Q: The target is a bacterial ANTAR domain-containing protein: PITQRAIYTTLMMAVGLRQQLHDIQQQQMLLRQRLAAMPQITQALAAQMQAESIDEQQAWVRLRSESMCTNQSVAQVAQKWLLRMSSGMRGAQR

The starting design is an antibody Fv: VH: QVQLVQSGAEVKKPGASVKVSCKASGYTFTDSFMHWVRQAPGQRLEWMGDIDTDFNSTGYNQKFKGRVTITRDTSASTAYMELSSLRSEDTAVYYCARFVSASIQSWGQGTLVTVSS VL: DIVMTQSPLSLPVTPGEPASISCRSRQSLVSKYYDSGVAWYLQKPGQSPQLLIYKTSNRASGVPDRFSGSGSGTDFTLKISRVEAEDVGVYYCFQLVGEEATFGGGTKLEIK

Structure prediction before any mutation:
């Protein structure tokens, strides 16, 4: 038999589950945004590592430092690095 | 107007951990790095580390290697600094600070952490 | 990390006189990708630090024009053309070119 207490408990559990779903969806959206930027960042780090003969940690330090000093996101700095290197490669590949 | 409001003073015993919060307002939380700087009584400013609040990457002062953890919660516009294995020399005022254009533009009010038996 | 050495450590000044604070880095702060220079902070007694100068020579908003910064490479200077009583405090230089940010050791400015 269903009682008012059982109905109330079921509603409270449903409200709790809806909040958990919302939190997960927000976490997923934030993770997708970071993942969308990762290809540019990964390519920029790899290119800098090869061009400057530095390890990944050193390349990250440079990326983060430029981001802070120019007030650009790390994704924006990575794009700038790739454009700079692409322009140099295009000139060298005549 | 940019404001950085830190959690209140803490008294801790050696070996414990402390976690200081820094709630930001007046700007888009994810558009700048948050730095943590401490100052022991009568001593110089000492940089502890920072976090990119957007990308969630961190950088740390090697002096604190393994003892400091900087995190953030973007939904709460809040950054955190946790220092573990506390010693008496960790007694200091801890500041959060917003970093823009190669400088710290805004500072929190400071959080005194006292480590004593 | 990049050691930042300030001099003098203590600077007593008569009001109205100029003051000059030196900050020297162990290695060049020049970067081919961005302008970082040094920043200068003033910490007045009992207060959080406040920004005076960023990128070596740019005054922060609200900072009087008696404050000026200059320098390049390894040598940087903060000058106060006419010291006032409200300028008392500890001055710090700061850099973020190396792997870790560092502050100078501080210069305590006092009124004679």
């Amino acid at each position: 038999p269903i009682t008012q207490r059982a109905i109330y408990t079921t509603l409270m559990m449903a409200v709790g589950l809806r909040q958990q779903l919302h939190d997960i969806q927000q976490q997923q959206m934030l993770l997708r945004q970071r993942l969308a930027a990762m290809p540019q960042i990964t390519q920029a780090l790899a290119a800098q590592m090869q061009a400057e003969s530095i390890d990944e940690q050193q390349a990250w330090v440079r990326l983060r430092s430029e981001s802070m000093c120019t007030n650009q996101s790390v994704a924006q700095v990575a794009q700038k690095w790739l454009l700079r290197m692409s322009s140099g490669m295009r000139g060298a590949q005549r | 107007q940019v404001q950085l409001v830190q959690s209140g003073a803490e008294v801790k015993k050696p070996g414990a951990s402390v976690k200081v919060s820094c709630k930001a307002s007046g700007y888009t939380f994810t558009d700048s790095f948050m730095h943590w700087v401490r100052q022991a009584p009568g001593q110089r400013l000492e940089w502890m580390g920072d976090i990119d609040t957007d990308f969630n990457s961190t950088g740390y002062n090697q002096k604190f290697k393994g003892r400091v953890t900087i995190t953030r919660d973007t939904s709460a516009s809040t950054a955190y600094m946790e220092l573990s294995s506390l010693r008496s020399e960790d007694t200091a005022v801890y500041y959060c600070a917003r970093f823009v254009s190669a400088s710290i533009q805004s500072w929190g009010q400071g959080t005194l952490v006292t480590v004593s038996s | 990390d990049i050691v930042m050495t300030q001099s003098p450590l203590s600077l007593p000044v008569t009001p109205g006189e100029p003051a000059s604070i030196s900050c020297r880095s162990r290695q060049s702060l020049v970067s081919k990708y961005y302008d970082s220079g040094v920043a200068w902070y003033l910490q007045k007694p009992g207060q959080s630090p406040q920004l005076l100068i960023y990128k070596t020579s740019n005054r922060a908003s609200g900072v009087p024009d008696r404050f000026s910064g200059s320098g390049s490479g390894t040598d940087f200077t903060l000058k106060i053309s006419r010291v006032e009583a409200e300028d008392v405090g500890v001055y710090y230089c700061f850099q973020l070119v190396g792997e870790e940010a560092t502050f100078g050791g501080g210069t305590k400015l006092e009124i004679k």

How does it sit?

A: Every structure here is modeled, and every binding outcome is a prediction, not a measurement. Numbering runs sequentially along each chain.

The antibody grips a target helix. Heavy F33, H35 and F99 and light L96 surround target M68, while target R64 forms a salt bridge with heavy D50 and hydrogen bonds with heavy S57. Heavy F55 and light Y34 cover neighboring patches. This design is the first template, meaning the best so far, on which each candidate is built.

Q: The first candidate has D to H at heavy position 52 and Y to N at light position 34. The aspartate grazes target R64 and V74; the tyrosine covers target S65, E66, C69 and T70. Does binding improve?

A: No, predicted binding declines sharply, and no reliable pose emerges. Losing the broad tyrosine ring is a plausible cause, though the histidine may contribute.

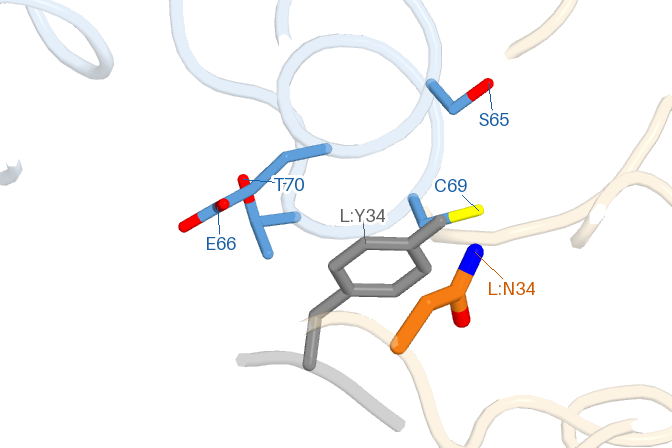
Y to N at light position 34, overlaid on the earlier pose, with the old side chain gray, the new orange, and target S65, E66, C69 and T70 blue. In every panel, a dashed line is a polar contact in that particular model; the discussion ignores those that don't recur across predictions.

Q: Next come F to W at heavy position 55 and D to L at light position 35. The phenylalanine contacts target R34, M38, I41, W60 and V74; the aspartate has no steady partner. Does this outperform the template?

A: No, it is predicted to underperform. The tryptophan trades target W60 for A37, the leucine brushes target C69, and heavy S57 loses its backbone hydrogen bond to target R64. Either edit could be responsible.

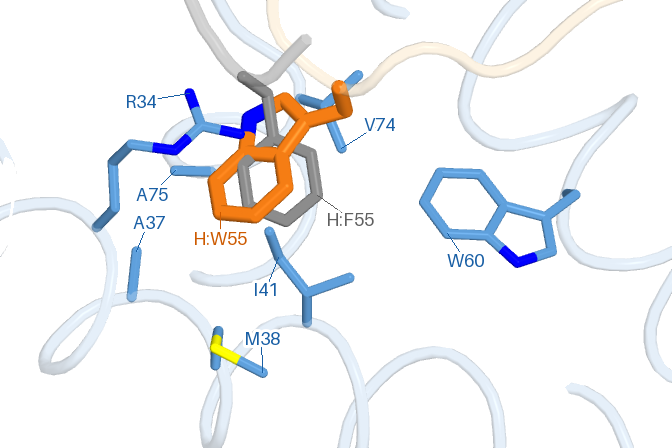
F to W at heavy position 55, among target R34, A37, M38, I41 and W60.

Q: Heavy G59 grazes target R64, and heavy F99 rests on target M68. Would G to R at position 59 with F to Y at position 99 leave binding unaffected?

A: No, modeled binding drops steeply, leaving the pose uncertain. The arginine might repel target R64, or the added hydroxyl might be buried without a partner.

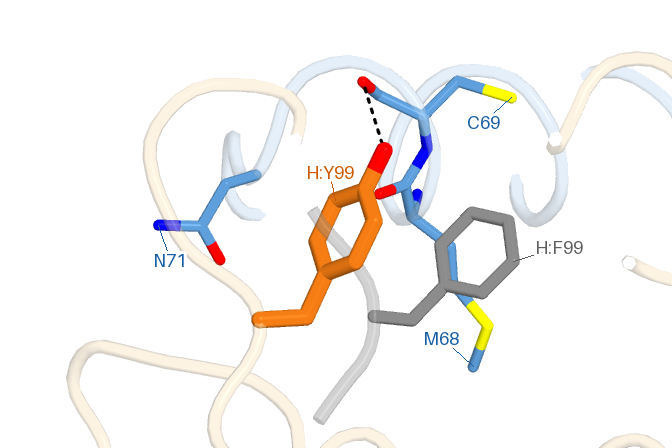
F to Y at heavy position 99, near target M68, C69 and N71.

Q: Heavy I51 skims target R64, and light L96 contacts target M68. Does I to K at heavy position 51 with L to I at light position 96 improve binding?

A: No, predicted binding is on a par, so the template stays. Both new residues keep those contacts, and isoleucine probably supplies similar hydrophobic bulk to leucine.

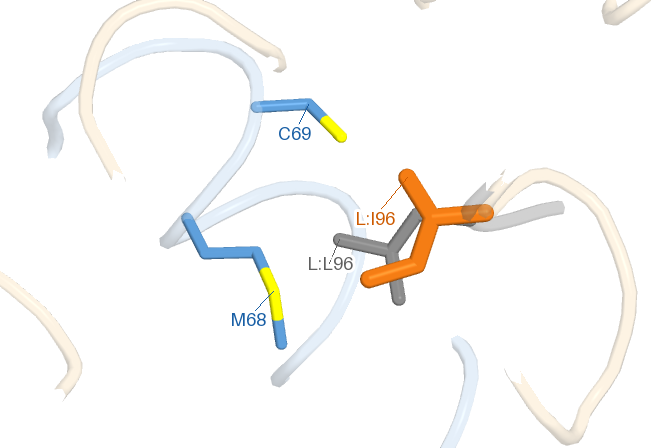
L to I at light position 96, beside target M68 and C69.

Q: Heavy F33 lies against target R64, S67 and M68, and heavy S57 hydrogen-bonds to that arginine. Does F to I at position 33 with S to N at position 57 beat the template?

A: No, it is expected to fare far worse, with no dependable pose. Isoleucine may be a poor substitute for the flat ring, or asparagine may disrupt the hydrogen bonds.

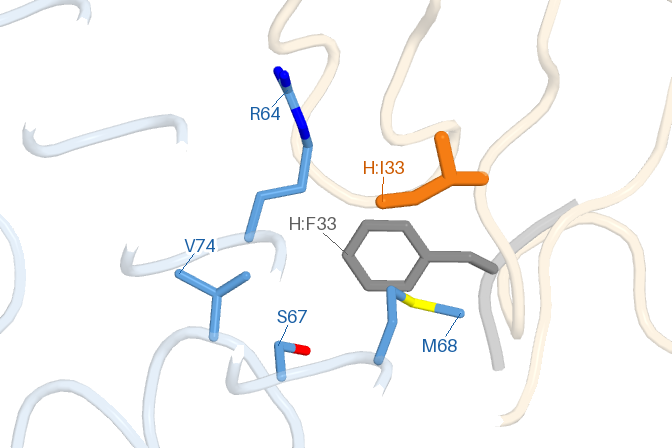
F to I at heavy position 33, near target R64, S67 and M68.

Q: Heavy A102 meets target C69, and light L96 meets target M68. Is binding unaffected by A to P at heavy position 102 with L to P at light position 96?

A: No, computed binding drops. Light P96 still contacts target M68, but heavy P102 only grazes target M68 and C69. Heavy S57 loses its hydrogen bonds to target R64, and new ones from heavy S101 to the target backbone apparently fail to compensate.

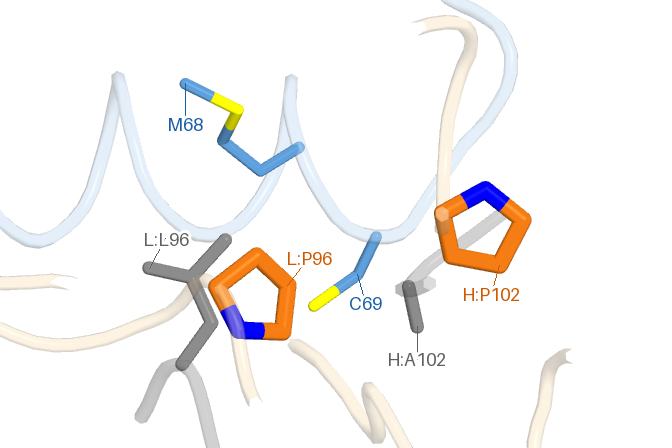
L to P at light position 96 and A to P at heavy position 102, beside target M68 and C69.

Q: What about A to M at heavy position 102, against target C69, with Y to D at light position 33, against target R84? Does binding improve?

A: No, predicted binding declines greatly, without a trustworthy pose. Methionine may be too large, or aspartate may be repelled by nearby target E52 and E66.

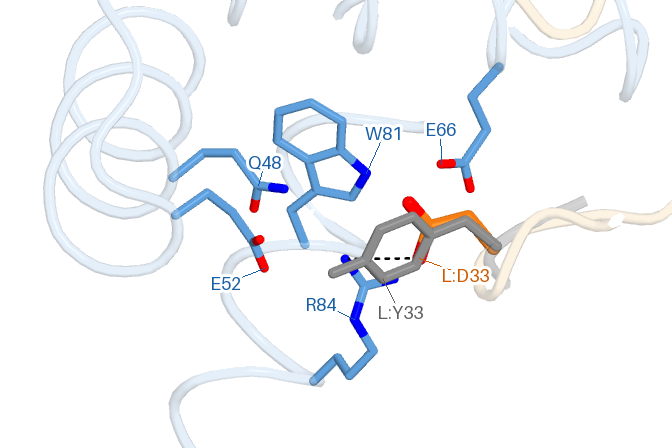
Y to D at light position 33, near target E52, E66 and R84.

Q: Heavy D31 has no stable contact, while heavy F55 occupies the patch around target M38. Does D to N at position 31 with F to Y at position 55 outperform the template?

A: No, they are predicted to perform alike, and neither edit is kept. Tyrosine retains the ring's contacts except target W60, suggesting the patch accepts other aromatics.

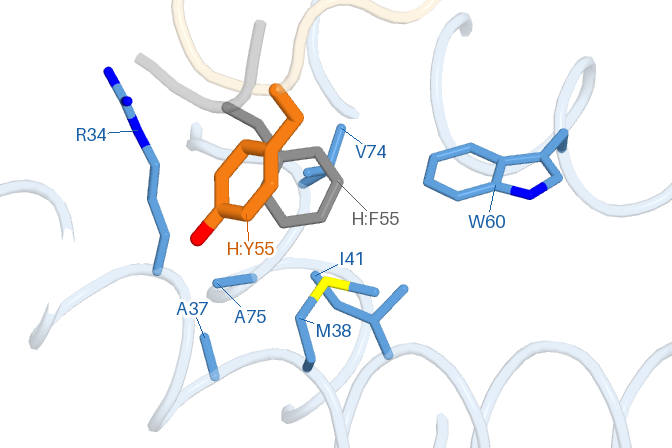
F to Y at heavy position 55, among target R34, M38, I41 and V74.

Q: Heavy F99 and A102 touch target M68 and C69, respectively. Would F to Q at position 99 with A to L at position 102 leave binding unchanged?

A: No, modeled binding falls sharply, and the pose is unresolved. Glutamine may strip hydrophobic cover from target M68, while leucine may crowd the helix.

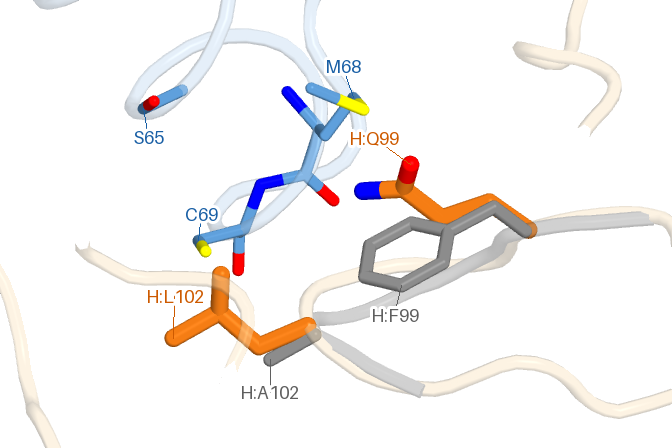
F to Q at heavy position 99 and A to L at 102, overlaid on the earlier pose by target S65, M68 and C69.

Q: Heavy D50 and light K32 form salt bridges with target R64 and E52, respectively. Does D to I at heavy position 50 with K to H at light position 32 improve binding?

A: No, predicted binding is far weaker, with no credible pose. Both edits remove a charge, probably breaking those bridges.

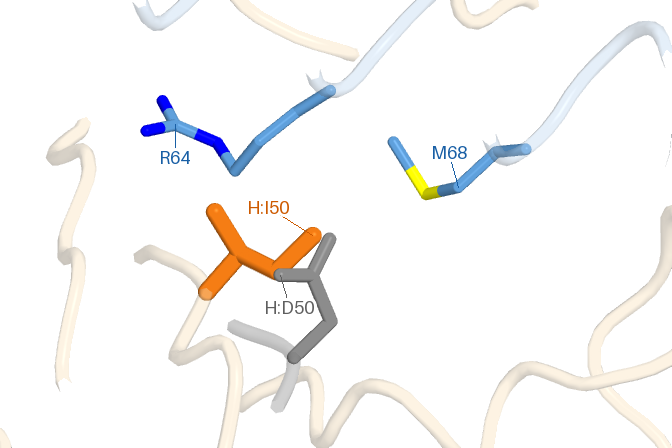
D to I at heavy position 50, near target R64 and M68.

Q: Another candidate pairs D to Q at heavy position 50, the partner of target R64, with A to L at heavy position 102, beside target C69. Does it outperform the template?

A: No, it is computed to fall far behind, and its placement is uncertain. Neutral glutamine cannot form the salt bridge, although leucine's bulk could also explain the loss.

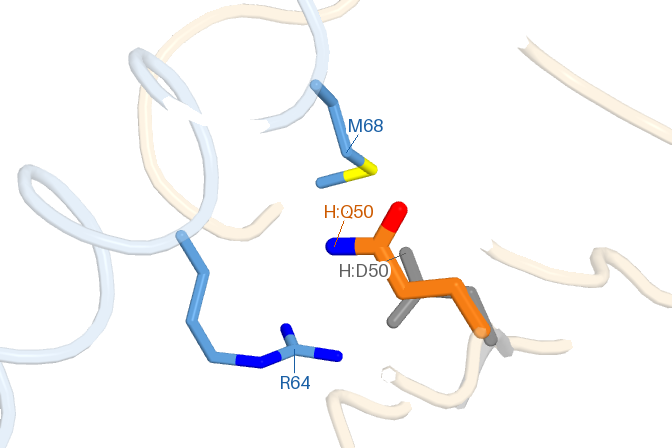
D to Q at heavy position 50, overlaid on the earlier pose by target R64 and M68.

Q: Heavy N56 lacks a steady contact, and light L96 borders target M68. Is binding unaffected by N to L at heavy position 56 with L to G at light position 96?

A: No, it is expected to drop. The new leucine merely brushes target R34, and the glycine target S65. With no side chain, light G96 likely leaves target M68 less enclosed.

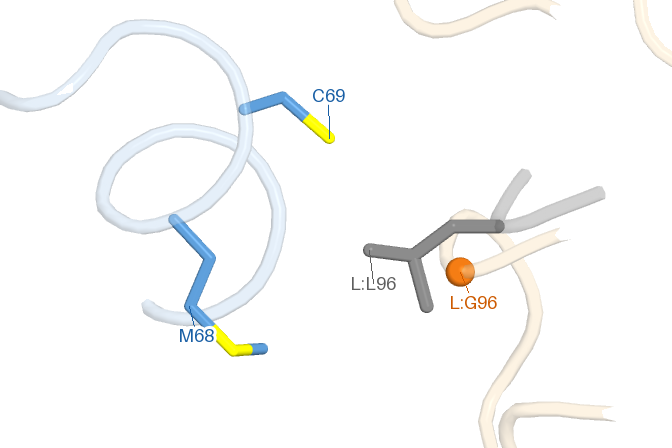
L to G at light position 96, near target M68 and C69.

Q: Heavy G59 lightly touches target R64, as light G98 does target V61 and S65. Does G to A at heavy position 59 with G to N at light position 98 improve binding?

A: No, predicted binding is about level, so the template stands. The asparagine also grazes target R62, and light E99 gains a salt bridge to target R64. The contacts do not explain why these additions bring no benefit.

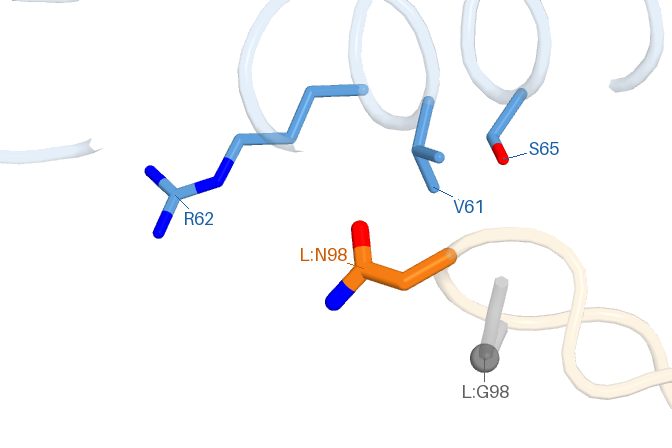
G to N at light position 98, beside target V61, R62 and S65.

Q: Heavy H35 contacts target M68, and heavy F55 the patch around target M38. Does H to F at position 35 with F to W at position 55 outperform the template?

A: Yes, it is predicted to bind better and becomes the template. Heavy F35 rests on target M68, and heavy W55 on target R34, A37, M38 and I41. Phenylalanine plausibly suits methionine better than polar histidine does. The tryptophan also appears in an earlier losing pair, and neither edit is tested alone.

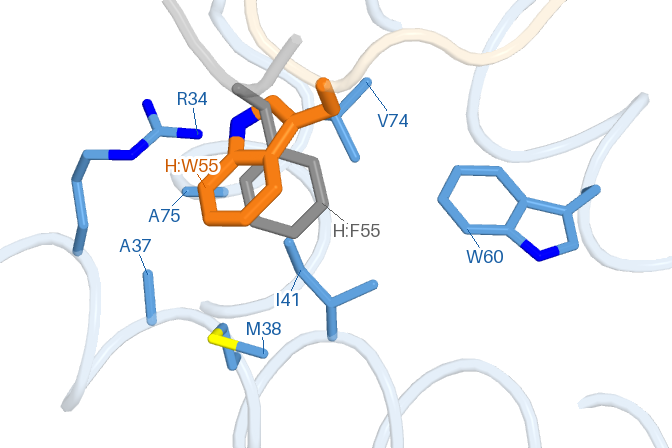
F to W at heavy position 55, among target R34, A37, M38 and I41.

Q: Heavy S57 now touches target W60 and hydrogen-bonds to target R64; light E99 lies on target V61. Would S to T at heavy position 57 with E to G at light position 99 leave binding unaffected?

A: No, modeled binding rises, and both edits join the template. Threonine keeps serine's contacts and restores the backbone hydrogen bond to target R64, while glycine's backbone bonds to target S65. Branching may steady the heavy loop, and glycine may let the light loop settle closer.

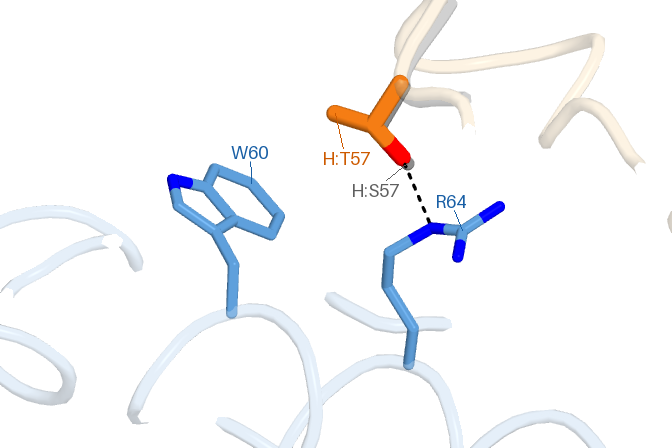
S to T at heavy position 57, beside target W60 and R64.

Q: Light Y34 covers target S65, E66, C69 and T70, and light G99 bonds to that serine. Does Y to F at position 34 with G to L at position 99 improve binding?

A: No, predicted binding declines steeply. The leucine lies against target V61 and R64, and the phenylalanine keeps most of tyrosine's contacts, but both positions lose target S65. The missing hydroxyl, the added bulk or both may be responsible.

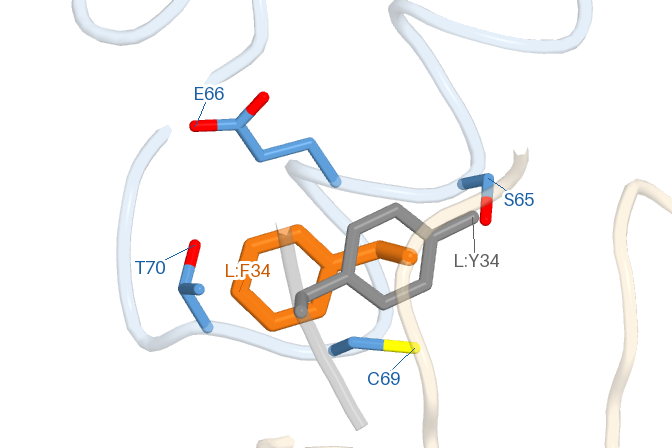
Y to F at light position 34, with the old binder overlaid on the new pose by target S65, E66, C69 and T70.

Q: Which design is best overall?

A: It carries heavy F35, W55 and T57 and light G99: VH: QVQLVQSGAEVKKPGASVKVSCKASGYTFTDSFMFWVRQAPGQRLEWMGDIDTDWNTTGYNQKFKGRVTITRDTSASTAYMELSSLRSEDTAVYYCARFVSASIQSWGQGTLVTVSS VL: DIVMTQSPLSLPVTPGEPASISCRSRQSLVSKYYDSGVAWYLQKPGQSPQLLIYKTSNRASGVPDRFSGSGSGTDFTLKISRVEAEDVGVYYCFQLVGGEATFGGGTKLEIK

Its predicted binding is far better than the starting design's, with moderate confidence in the interface.

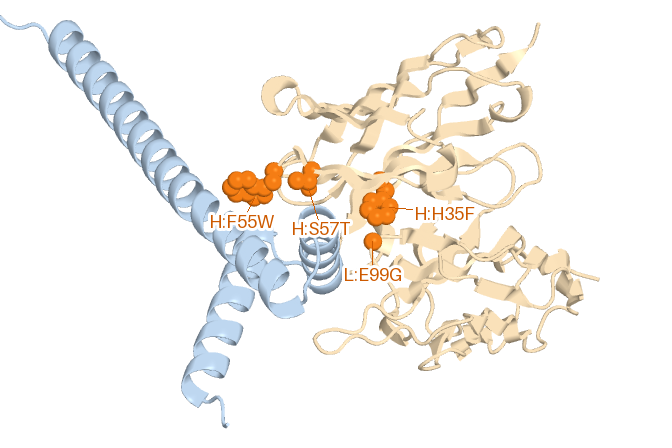
The final complex, with the target pale blue, the binder pale orange and the changed side chains as orange spheres.

Q: What does this target want from a binder?

A: The predictions favor a hydrophobic enclosure for target M68, built from heavy F33, F35 and F99 and leucine or isoleucine at light position 96. For target R64, they favor an acid at heavy position 50 and a small hydroxyl-bearing residue at heavy 57. On the flanks, they favor an aromatic at heavy 55, tyrosine at light 34 and glycine at light 99.

Because the edits come in pairs, these preferences are inferences. They argue against neutralizing heavy D50, enlarging heavy A102, making heavy F99 more polar, or removing the rings of heavy F33 and light Y33 and Y34.